A binder at this site on 7,8-dihydroneopterin aldolase from Chloroflexota faced a mixed chemical problem: it had to cover exposed aromatic rings while accommodating the positively charged lysines around them. The binder here was a nanobody of 119 residues. Every statement about binding comes from a prediction of the interface, and the structures too were computed rather than measured.

Target sequence: MNNFDQIFIQDLKCYATIGIFDWERKTKQPLVINITLDISKLKNPKDHITDTVDYKSLSRKINDLVENSSYQLIETLGIEIAKICLEDQKVINAKVKIDKPGALKLSKNVGVIISRSKNEN

Starting nanobody: QVQLAETGGGLVQPGGARTLSCAASESIFNFFRMGWYRQAPGKPRELVAEIFGEDLPRYGDSLKGRFTISRDNAANTVNLQMNNLAPEDTALYYCNALYVDGETGTEYWGQGTQVTVSS

A model of the two together, with the target as the first chain:
Amino acid sequence: MNNFDQIFIQDLKCYATIGIFDWERKTKQPLVINITLDISKLKNPKDHITDTVDYKSLSRKINDLVENSSYQLIETLGIEIAKICLEDQKVINAKVKIDKPGALKLSKNVGVIISRSKNEN
Amino acid sequence: QVQLAETGGGLVQPGGARTLSCAASESIFNFFRMGWYRQAPGKPRELVAEIFGEDLPRYGDSLKGRFTISRDNAANTVNLQMNNLAPEDTALYYCNALYVDGETGTEYWGQGTQVTVSS
Repeated sequence: MNNFDQIFIQDLKCYATIGIFDWERKTKQPLVINITLDISKLKNPKDHITDTVDYKSLSRKINDLVENSSYQLIETLGIEIAKICLEDQKVINAKVKIDKPGALKLSKNVGVIISRSKNEN
Repeated sequence: QVQLAETGGGLVQPGGARTLSCAASESIFNFFRMGWYRQAPGKPRELVAEIFGEDLPRYGDSLKGRFTISRDNAANTVNLQMNNLAPEDTALYYCNALYVDGETGTEYWGQGTQVTVSS
């Protein structure tokens, strides 16, 4: 069952309205998003764009979602990003990590990891 | 009590370059975000650049390629390098800082420094 190839998008930098506090509703905050997609292995590769996930288009869709959103919880945003990833029929599992850099004074980073599979939705 | 002081403004010829500096009365790392805004006469104030932490810059849509924001830890300043200046860049440039303490956010503004691109 661990016979997936993977596509990843590393350190996608976006700016979002996110959080519950008044200042958070009025300002953009940086988010760093890391995505790992488990995909079906190519059986007969033909070196054609239909063999793969269109990660350029996917990255644009994710950036558009994030920068136009105003969710309260980064968990909610992560779930919506995973849904977009799973729209591609080749994607079996999606792992979405969202970092809120600088959100805690005593910590380098804080964030969430959302894992979803096509059978869970 | 937080004071922000802009320096580096003045008269510049078209195509010229200039660096603006914003000094803060406390450590620049106390702020969640620092940035630069500008306002030309009769126009609304607009974002030029902002920086989160040491290396997360965000730029106004039309300015990204010509302007660079950075932190200078030794000088305790946030700097704006402006290149290839044109008359439309003439404006009063303001330093801004956002201090965040849990639920509370407080913005601080400098007095502004004038940049005039003459021709």

Residues are numbered sequentially along each chain, not by an antibody scheme. Each variant was built on, and compared with, the best design so far, called the reference.

The first replacement, V100W, was in CDR3, where the binder's Val100 rested against the helical Trp23 of the target. The variant's predicted affinity decreased, and the starting design remained the reference. No reliable bound arrangement emerged, perhaps because a bulky indole did not fit where a small branched side chain had.

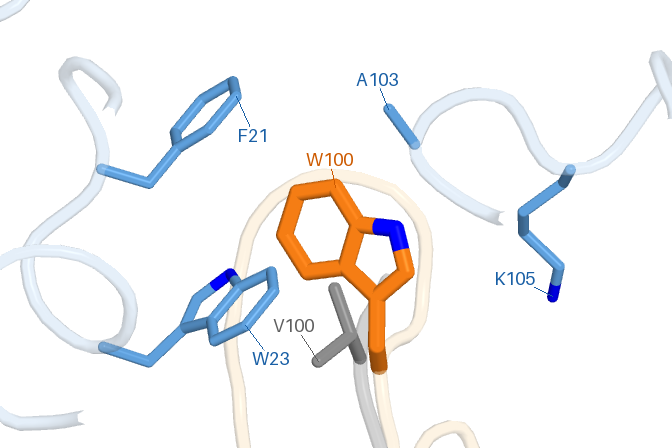
V100W near the target's Phe21, Trp23 and Lys105, with the old side chain gray, the new one orange and target residues blue. These views use one predicted model apiece and draw its polar contacts as dashes; the discussion ignores those that don't recur across predictions.

R58V, Y99W, V100E and G102Y came together. In CDR2, Arg58 had lain against the target's Tyr15 and Lys28. In CDR3, Tyr99 had hydrogen-bonded to target Lys105, while Val100 touched target Trp23 and the Gly102 backbone hydrogen-bonded to it. Together, the changes greatly decreased predicted affinity. The complex could not be modelled with confidence. A charge beside the indole may have been costly, but no replacement could be singled out.

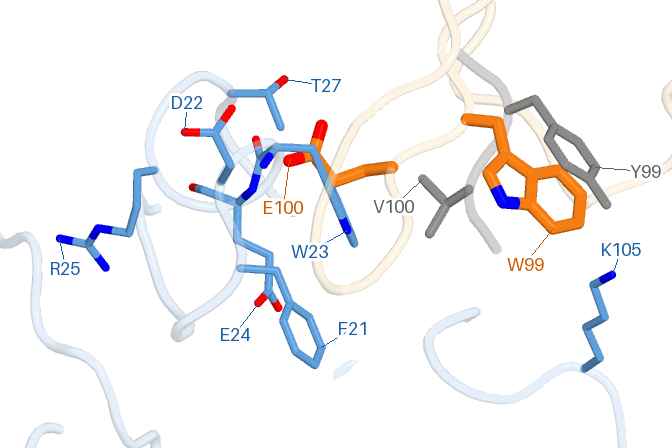
Y99W and V100E near the target's Phe21, Trp23 and Lys105, with the variant laid onto the earlier pose.

G105N added a side chain to a CDR3 glycine that only grazed the target's Trp23. Predicted affinity after G105N was sharply reduced. The nanobody had no dependable placement, and so slight a contact does not explain that. The loop may have needed glycine's small size or backbone freedom.

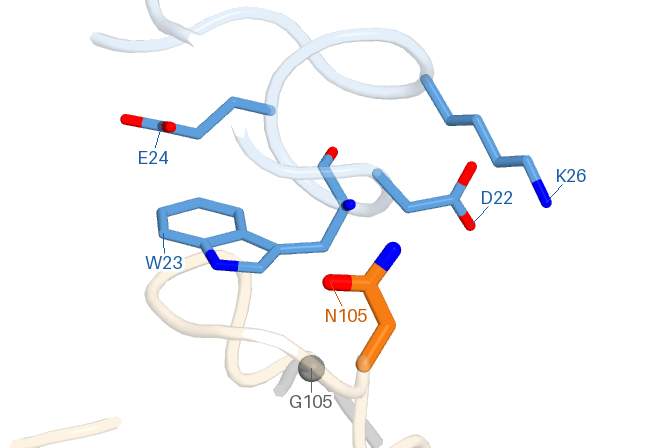
G105N near the target's Asp22, Trp23 and Glu24, with the variant laid onto the earlier pose.

R33P removed a CDR1 arginine that hydrogen-bonded to the target's Thr27. The variant's modelled grip was about as tight as before, and the reference stayed. Proline made no lasting contact, and the binder's Phe32 shifted from target Trp23 and Gln29 to Pro30. The hydrogen bond appeared dispensable, unless that shift compensated for it.

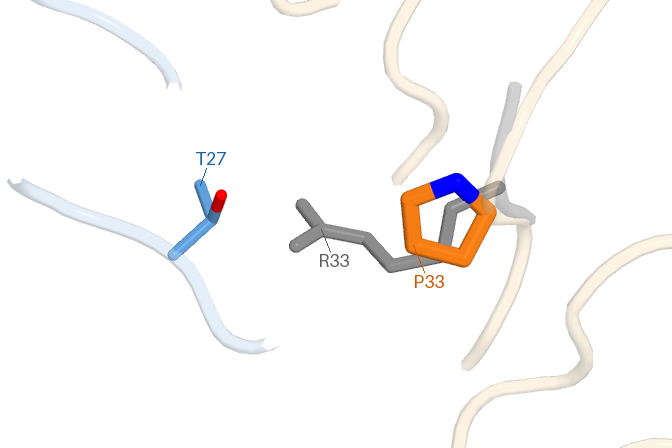
R33P beside the target's Thr27.

L98V shortened a CDR3 leucine that leaned on the target's Trp23. The variant's predicted affinity decreased steeply. No convincing complex was found. Valine is still hydrophobic but shorter and branched nearer the backbone, so it probably could not cover the ring as leucine had.

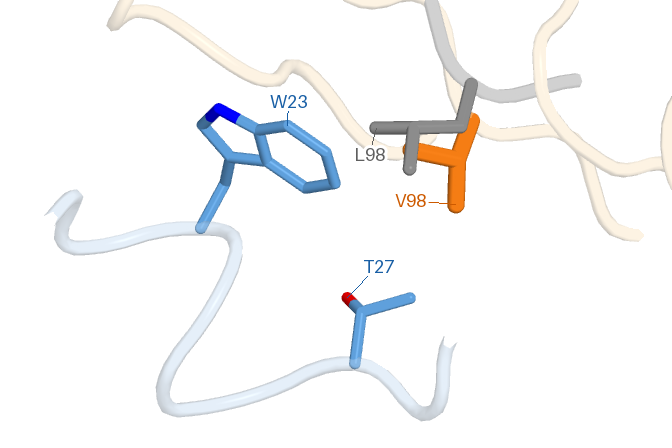
L98V beside the target's Trp23 and Thr27.

P57L replaced a CDR2 proline whose backbone hydrogen-bonded to Tyr15, on a target strand. This change increased the binder's predicted affinity, and the variant became the reference. Leu57 kept the same bond, so the contacts do not explain the gain. Removing proline's ring may have let the backbone settle more comfortably against the strand.

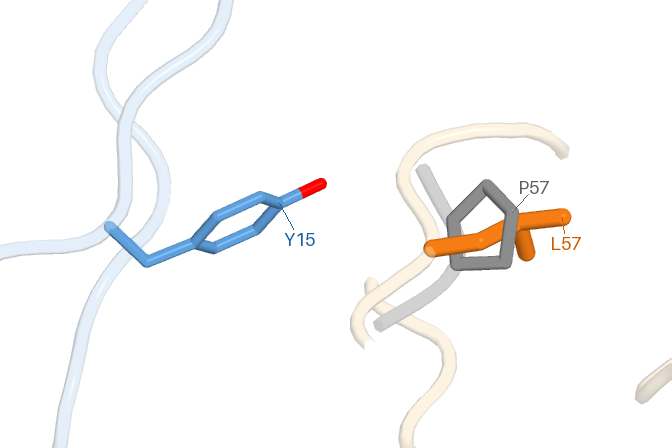
P57L beside the target's Tyr15.

The next variant combined F32Q, R33K, Y99R and G102A. In the new reference, the binder's Phe32 covered the target's Trp23, Gln29 and Gly102, and its Tyr99 only brushed target Lys105. Binder Arg33 and Gly102 still bonded to target Thr27 and Trp23, respectively. Predicted affinity after these replacements was reduced. Gln32 still touched Trp23 and hydrogen-bonded to the backbone of target Gly102, but Lys33 and Ala102 lost their bonds and Arg99 found no regular partner. CDR2 also gave up some contact with target Tyr15 and Lys13, suggesting that the interface had shifted.

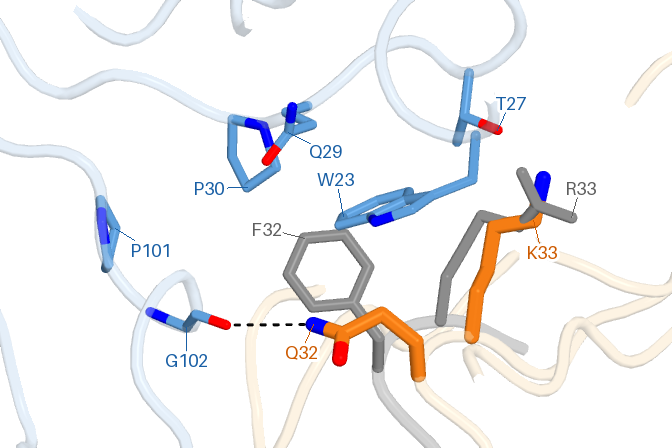
F32Q and R33K near the target's Trp23, Thr27, Gln29 and Gly102.

F32L changed only the CDR1 ring that spanned the target's Trp23, Gln29 and Gly102. The variant's modelled grip was looser than before. Leu32 reached Trp23 and Gly102 but left Gln29 to the binder's Phe52. A broad, flat ring seemed to fill this space better than an aliphatic chain.

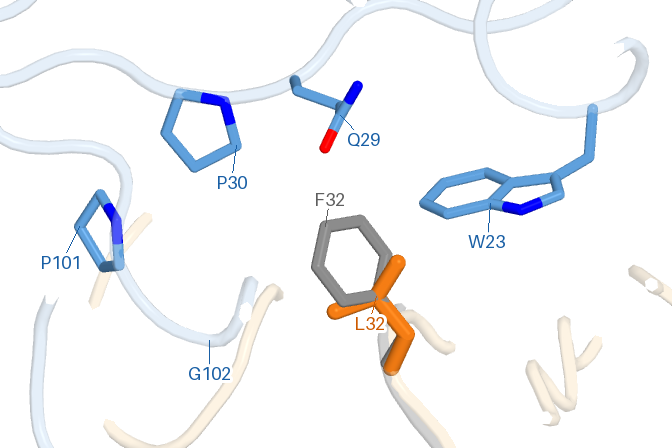
F32L among the target's Trp23, Gln29 and Gly102.

F52Y, Y99K, E103A and T104V were made together. Phe52 in CDR2 had sat on the target's Tyr15 and Pro30. In CDR3, Glu103 had rested on target Phe21, while Tyr99 and Thr104 skimmed target Lys105 and Trp23. The variant's predicted affinity was roughly maintained, and it was not carried forward. Tyr52 kept the ring contacts and added a hydrogen bond to the backbone of target Lys28. Ala103 and Val104 contacted what their predecessors had, and Lys99 had no stable partner. Small gains and losses may have cancelled.

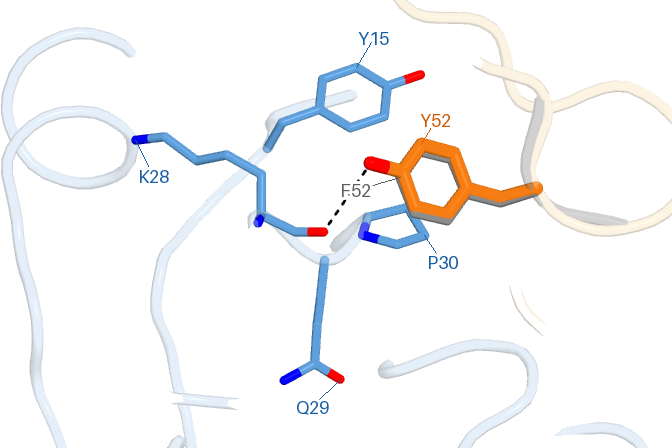
F52Y near the target's Tyr15, Lys28 and Pro30.

T104P altered a CDR3 threonine at the fringe of the target's Trp23. The change greatly decreased the binder's predicted affinity. Pro104 was just as peripheral, and the binder's Glu103 even gained packing and a hydrogen bond with target Asp22, so the contacts offer no explanation. Since valine had been tolerated in the previous combination, proline's backbone constraint was the likelier cause.

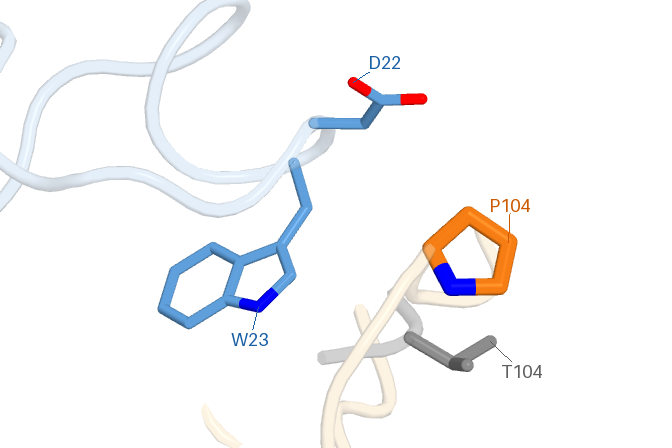
T104P near the target's Asp22 and Trp23.

F32T put a small polar residue in place of the CDR1 ring lying on the target's Trp23, Gln29 and Gly102. Predicted affinity after F32T was reduced. Thr32 made no persistent contact. The binder's Phe52 traded target Tyr15 for Gln29, its Leu56 left target Lys13, and its Gly102 lost the bond to Trp23. The ring may therefore have helped position the other loops.

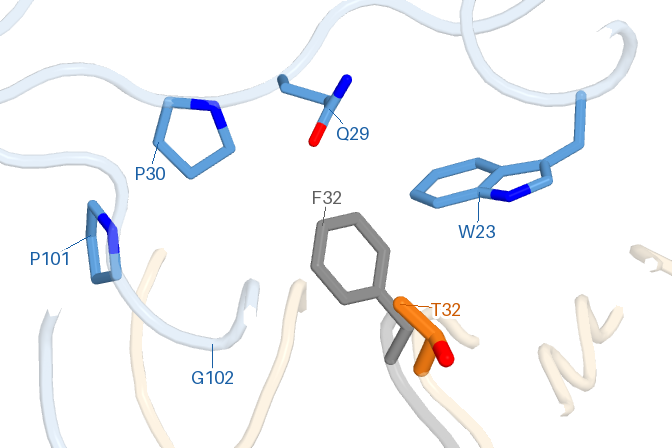
F32T near the target's Trp23, Gln29 and Gly102.

F32M was combined with D55N, L56E and R58K. Besides Phe32 and its three partners, this involved CDR2, where Asp55 grazed the target's Lys13, Leu56 nestled against target Lys13, Pro30 and Pro101, and Arg58 lay along target Tyr15 and Lys28. The variant's modelled grip was far looser than before. Its position on the target was uncertain. Losing the CDR1 ring and placing a carboxylate between two prolines were both plausible causes.

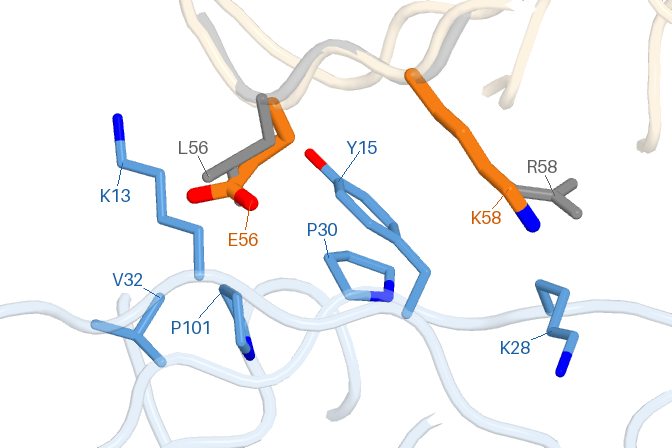
L56E and R58K near the target's Lys13, Tyr15, Lys28 and Pro30, with the variant laid onto the earlier pose.

G102A, now alone, added a methyl group to the CDR3 glycine whose backbone bonded to the target's Trp23. The variant's predicted affinity was about maintained, leaving the reference in place. Ala102 kept the bond, which needed no particular side chain. This replacement by itself thus did not account for the loss in the earlier combination containing it.

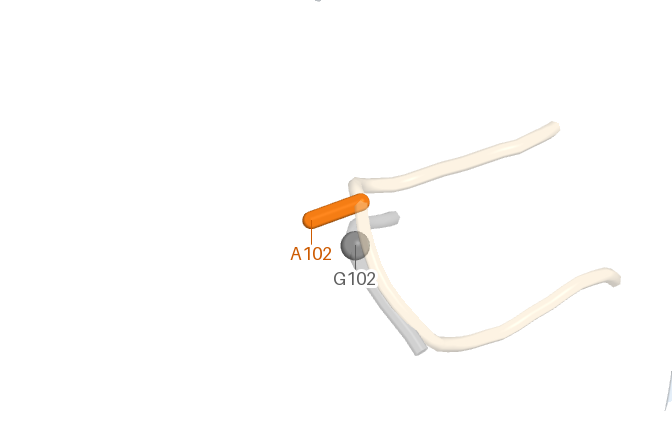
G102A, with no target residue close enough to be drawn.

F29T, R33A, E54D and L57P followed. The binder's Phe29 (CDR1) and Glu54 (CDR2) had no regular partners, Arg33 bonded to target Thr27, and the Leu57 backbone bonded to target Tyr15. These changes decreased predicted affinity. Thr29 and Ala33 stayed clear of the target, Asp54 just reached target Pro101, and binder Phe32 lost target Gly102. Pro57 kept its bond, but restoring it undid the earlier favorable replacement and probably contributed.

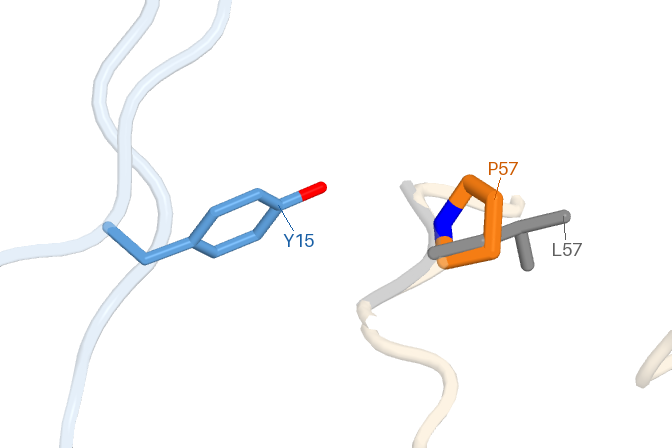
L57P beside the target's Tyr15.

E103D shortened the CDR3 glutamate resting on the target's Phe21. Predicted affinity after E103D was essentially unchanged, and the reference was kept. Asp103 still touched the ring, as alanine had, suggesting that this contact depended little on side-chain length.

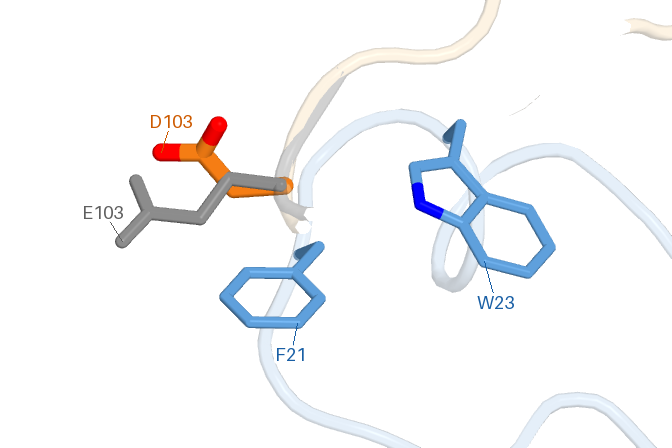
E103D near the target's Phe21 and Trp23.

F52M, R58T, G102Y and E103Q spanned two loops. In CDR2, Phe52 had met the target's Tyr15 and Pro30, and Arg58 its Tyr15 and Lys28. In CDR3, Gly102 had bonded to target Trp23 and Glu103 had touched target Phe21. The variant's modelled grip was much looser than before. No trustworthy complex resulted. Stripping two large side chains from around Tyr15 could have been responsible, as could tyrosine's bulk at binder position 102.

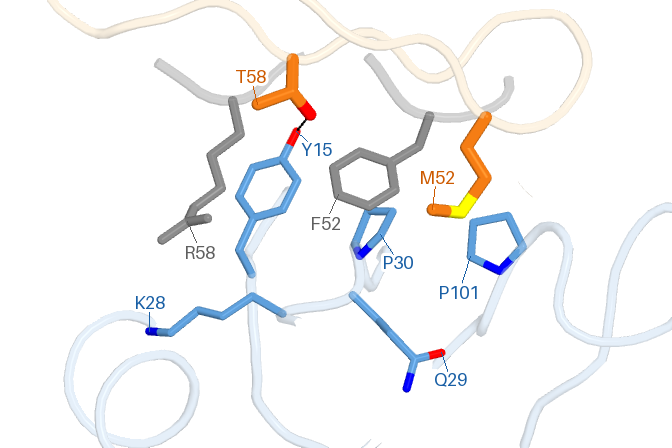
F52M and R58T near the target's Tyr15, Lys28 and Pro30, with the variant shown in close-up.

F29T returned alongside L56F, D101E and G102E. The binder's Phe29 and Asp101 had no consistent contacts, its Leu56 touched target Lys13, Pro30 and Pro101, and its Gly102 bonded to target Trp23. The variant's predicted affinity increased, and it became the reference with all four replacements. Phe56 kept leucine's partners and added target Tyr15 and Val32, plausibly filling that hydrophobic patch more completely. The longer Glu101 formed a salt bridge with target Lys105, Glu102 kept the backbone bond, and Thr29 remained out of contact. Elsewhere, the binder's Asp55 gained a backbone hydrogen bond to target Lys13, although its Phe32 left target Gly102 and its Arg58 came close to the like charge of target Lys28. The ring and the salt bridge were the likeliest contributors, but neither was tested alone.

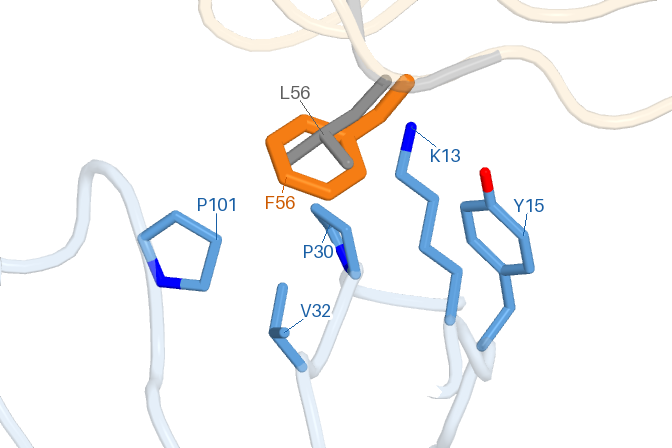
L56F among the target's Lys13, Tyr15, Pro30, Val32 and Pro101.

L57I, V100P, E102G and E107D were then applied. In the binder, Leu57 had bonded to target Tyr15, Val100 and Glu102 had engaged target Trp23, and Glu107 in CDR3 had no fixed partner. The changes greatly decreased predicted affinity. Ile57 and Pro100 kept their contacts and Asp107 made none, but Gly102 lost the bond to Trp23. The binder's Glu103 instead paired with the backbone of target Asp22 and Trp23, and Arg58 moved away from target Lys28. Proline may have reshaped CDR3, since glycine at 102 had supported the bond in earlier designs.

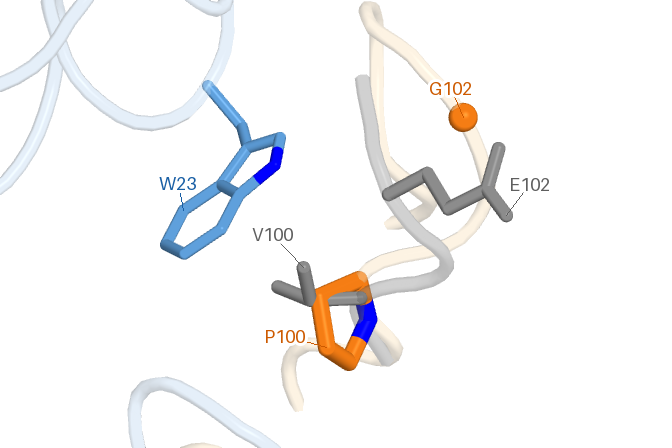
E102G and V100P near the target's Trp23, with the old binder laid onto the new pose.

The best design overall carried F29T, L56F, P57L, D101E and G102E. It was predicted to bind far better than the start, with moderate confidence in its modelled interface.

Final nanobody: QVQLAETGGGLVQPGGARTLSCAASESITNFFRMGWYRQAPGKPRELVAEIFGEDFLRYGDSLKGRFTISRDNAANTVNLQMNNLAPEDTALYYCNALYVEEETGTEYWGQGTQVTVSS

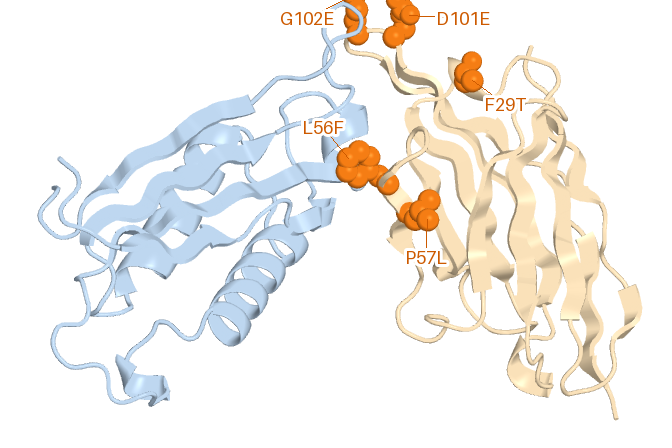
The whole final complex, with the target pale blue, the binder pale orange and side chains that differ from the start as orange spheres.

The predictions favored hydrophobic cover on two parts of this target. Around its Trp23, they preferred phenylalanine at binder position 32, leucine at 98 and a compact valine at 100, with a backbone hydrogen bond from 102. Around its Tyr15 and Pro30, they favored aromatic rings at binder positions 52 and 56 and leucine over proline at 57, with backbone bonds from 55 and 57 to the target strand. Glutamate at binder position 101 suited target Lys105, though the evidence for 52, 56 and 101 came only from combinations. Binder position 103 was tolerant, as was 33 when changed alone to proline, while Arg58 was never replaced without a predicted loss, always in company with other changes.

The predictions argued against smaller side chains at binder positions 32 and 98, tryptophan at 100, proline at 104 and asparagine in place of Gly105. Less certainly, they disfavored glutamate at 56 or 100, proline at 100 and tyrosine at 102. Extra hydrogen bonds did not by themselves bring higher predicted affinity, and the shape of CDR3 appeared to matter even where it hardly reached the target.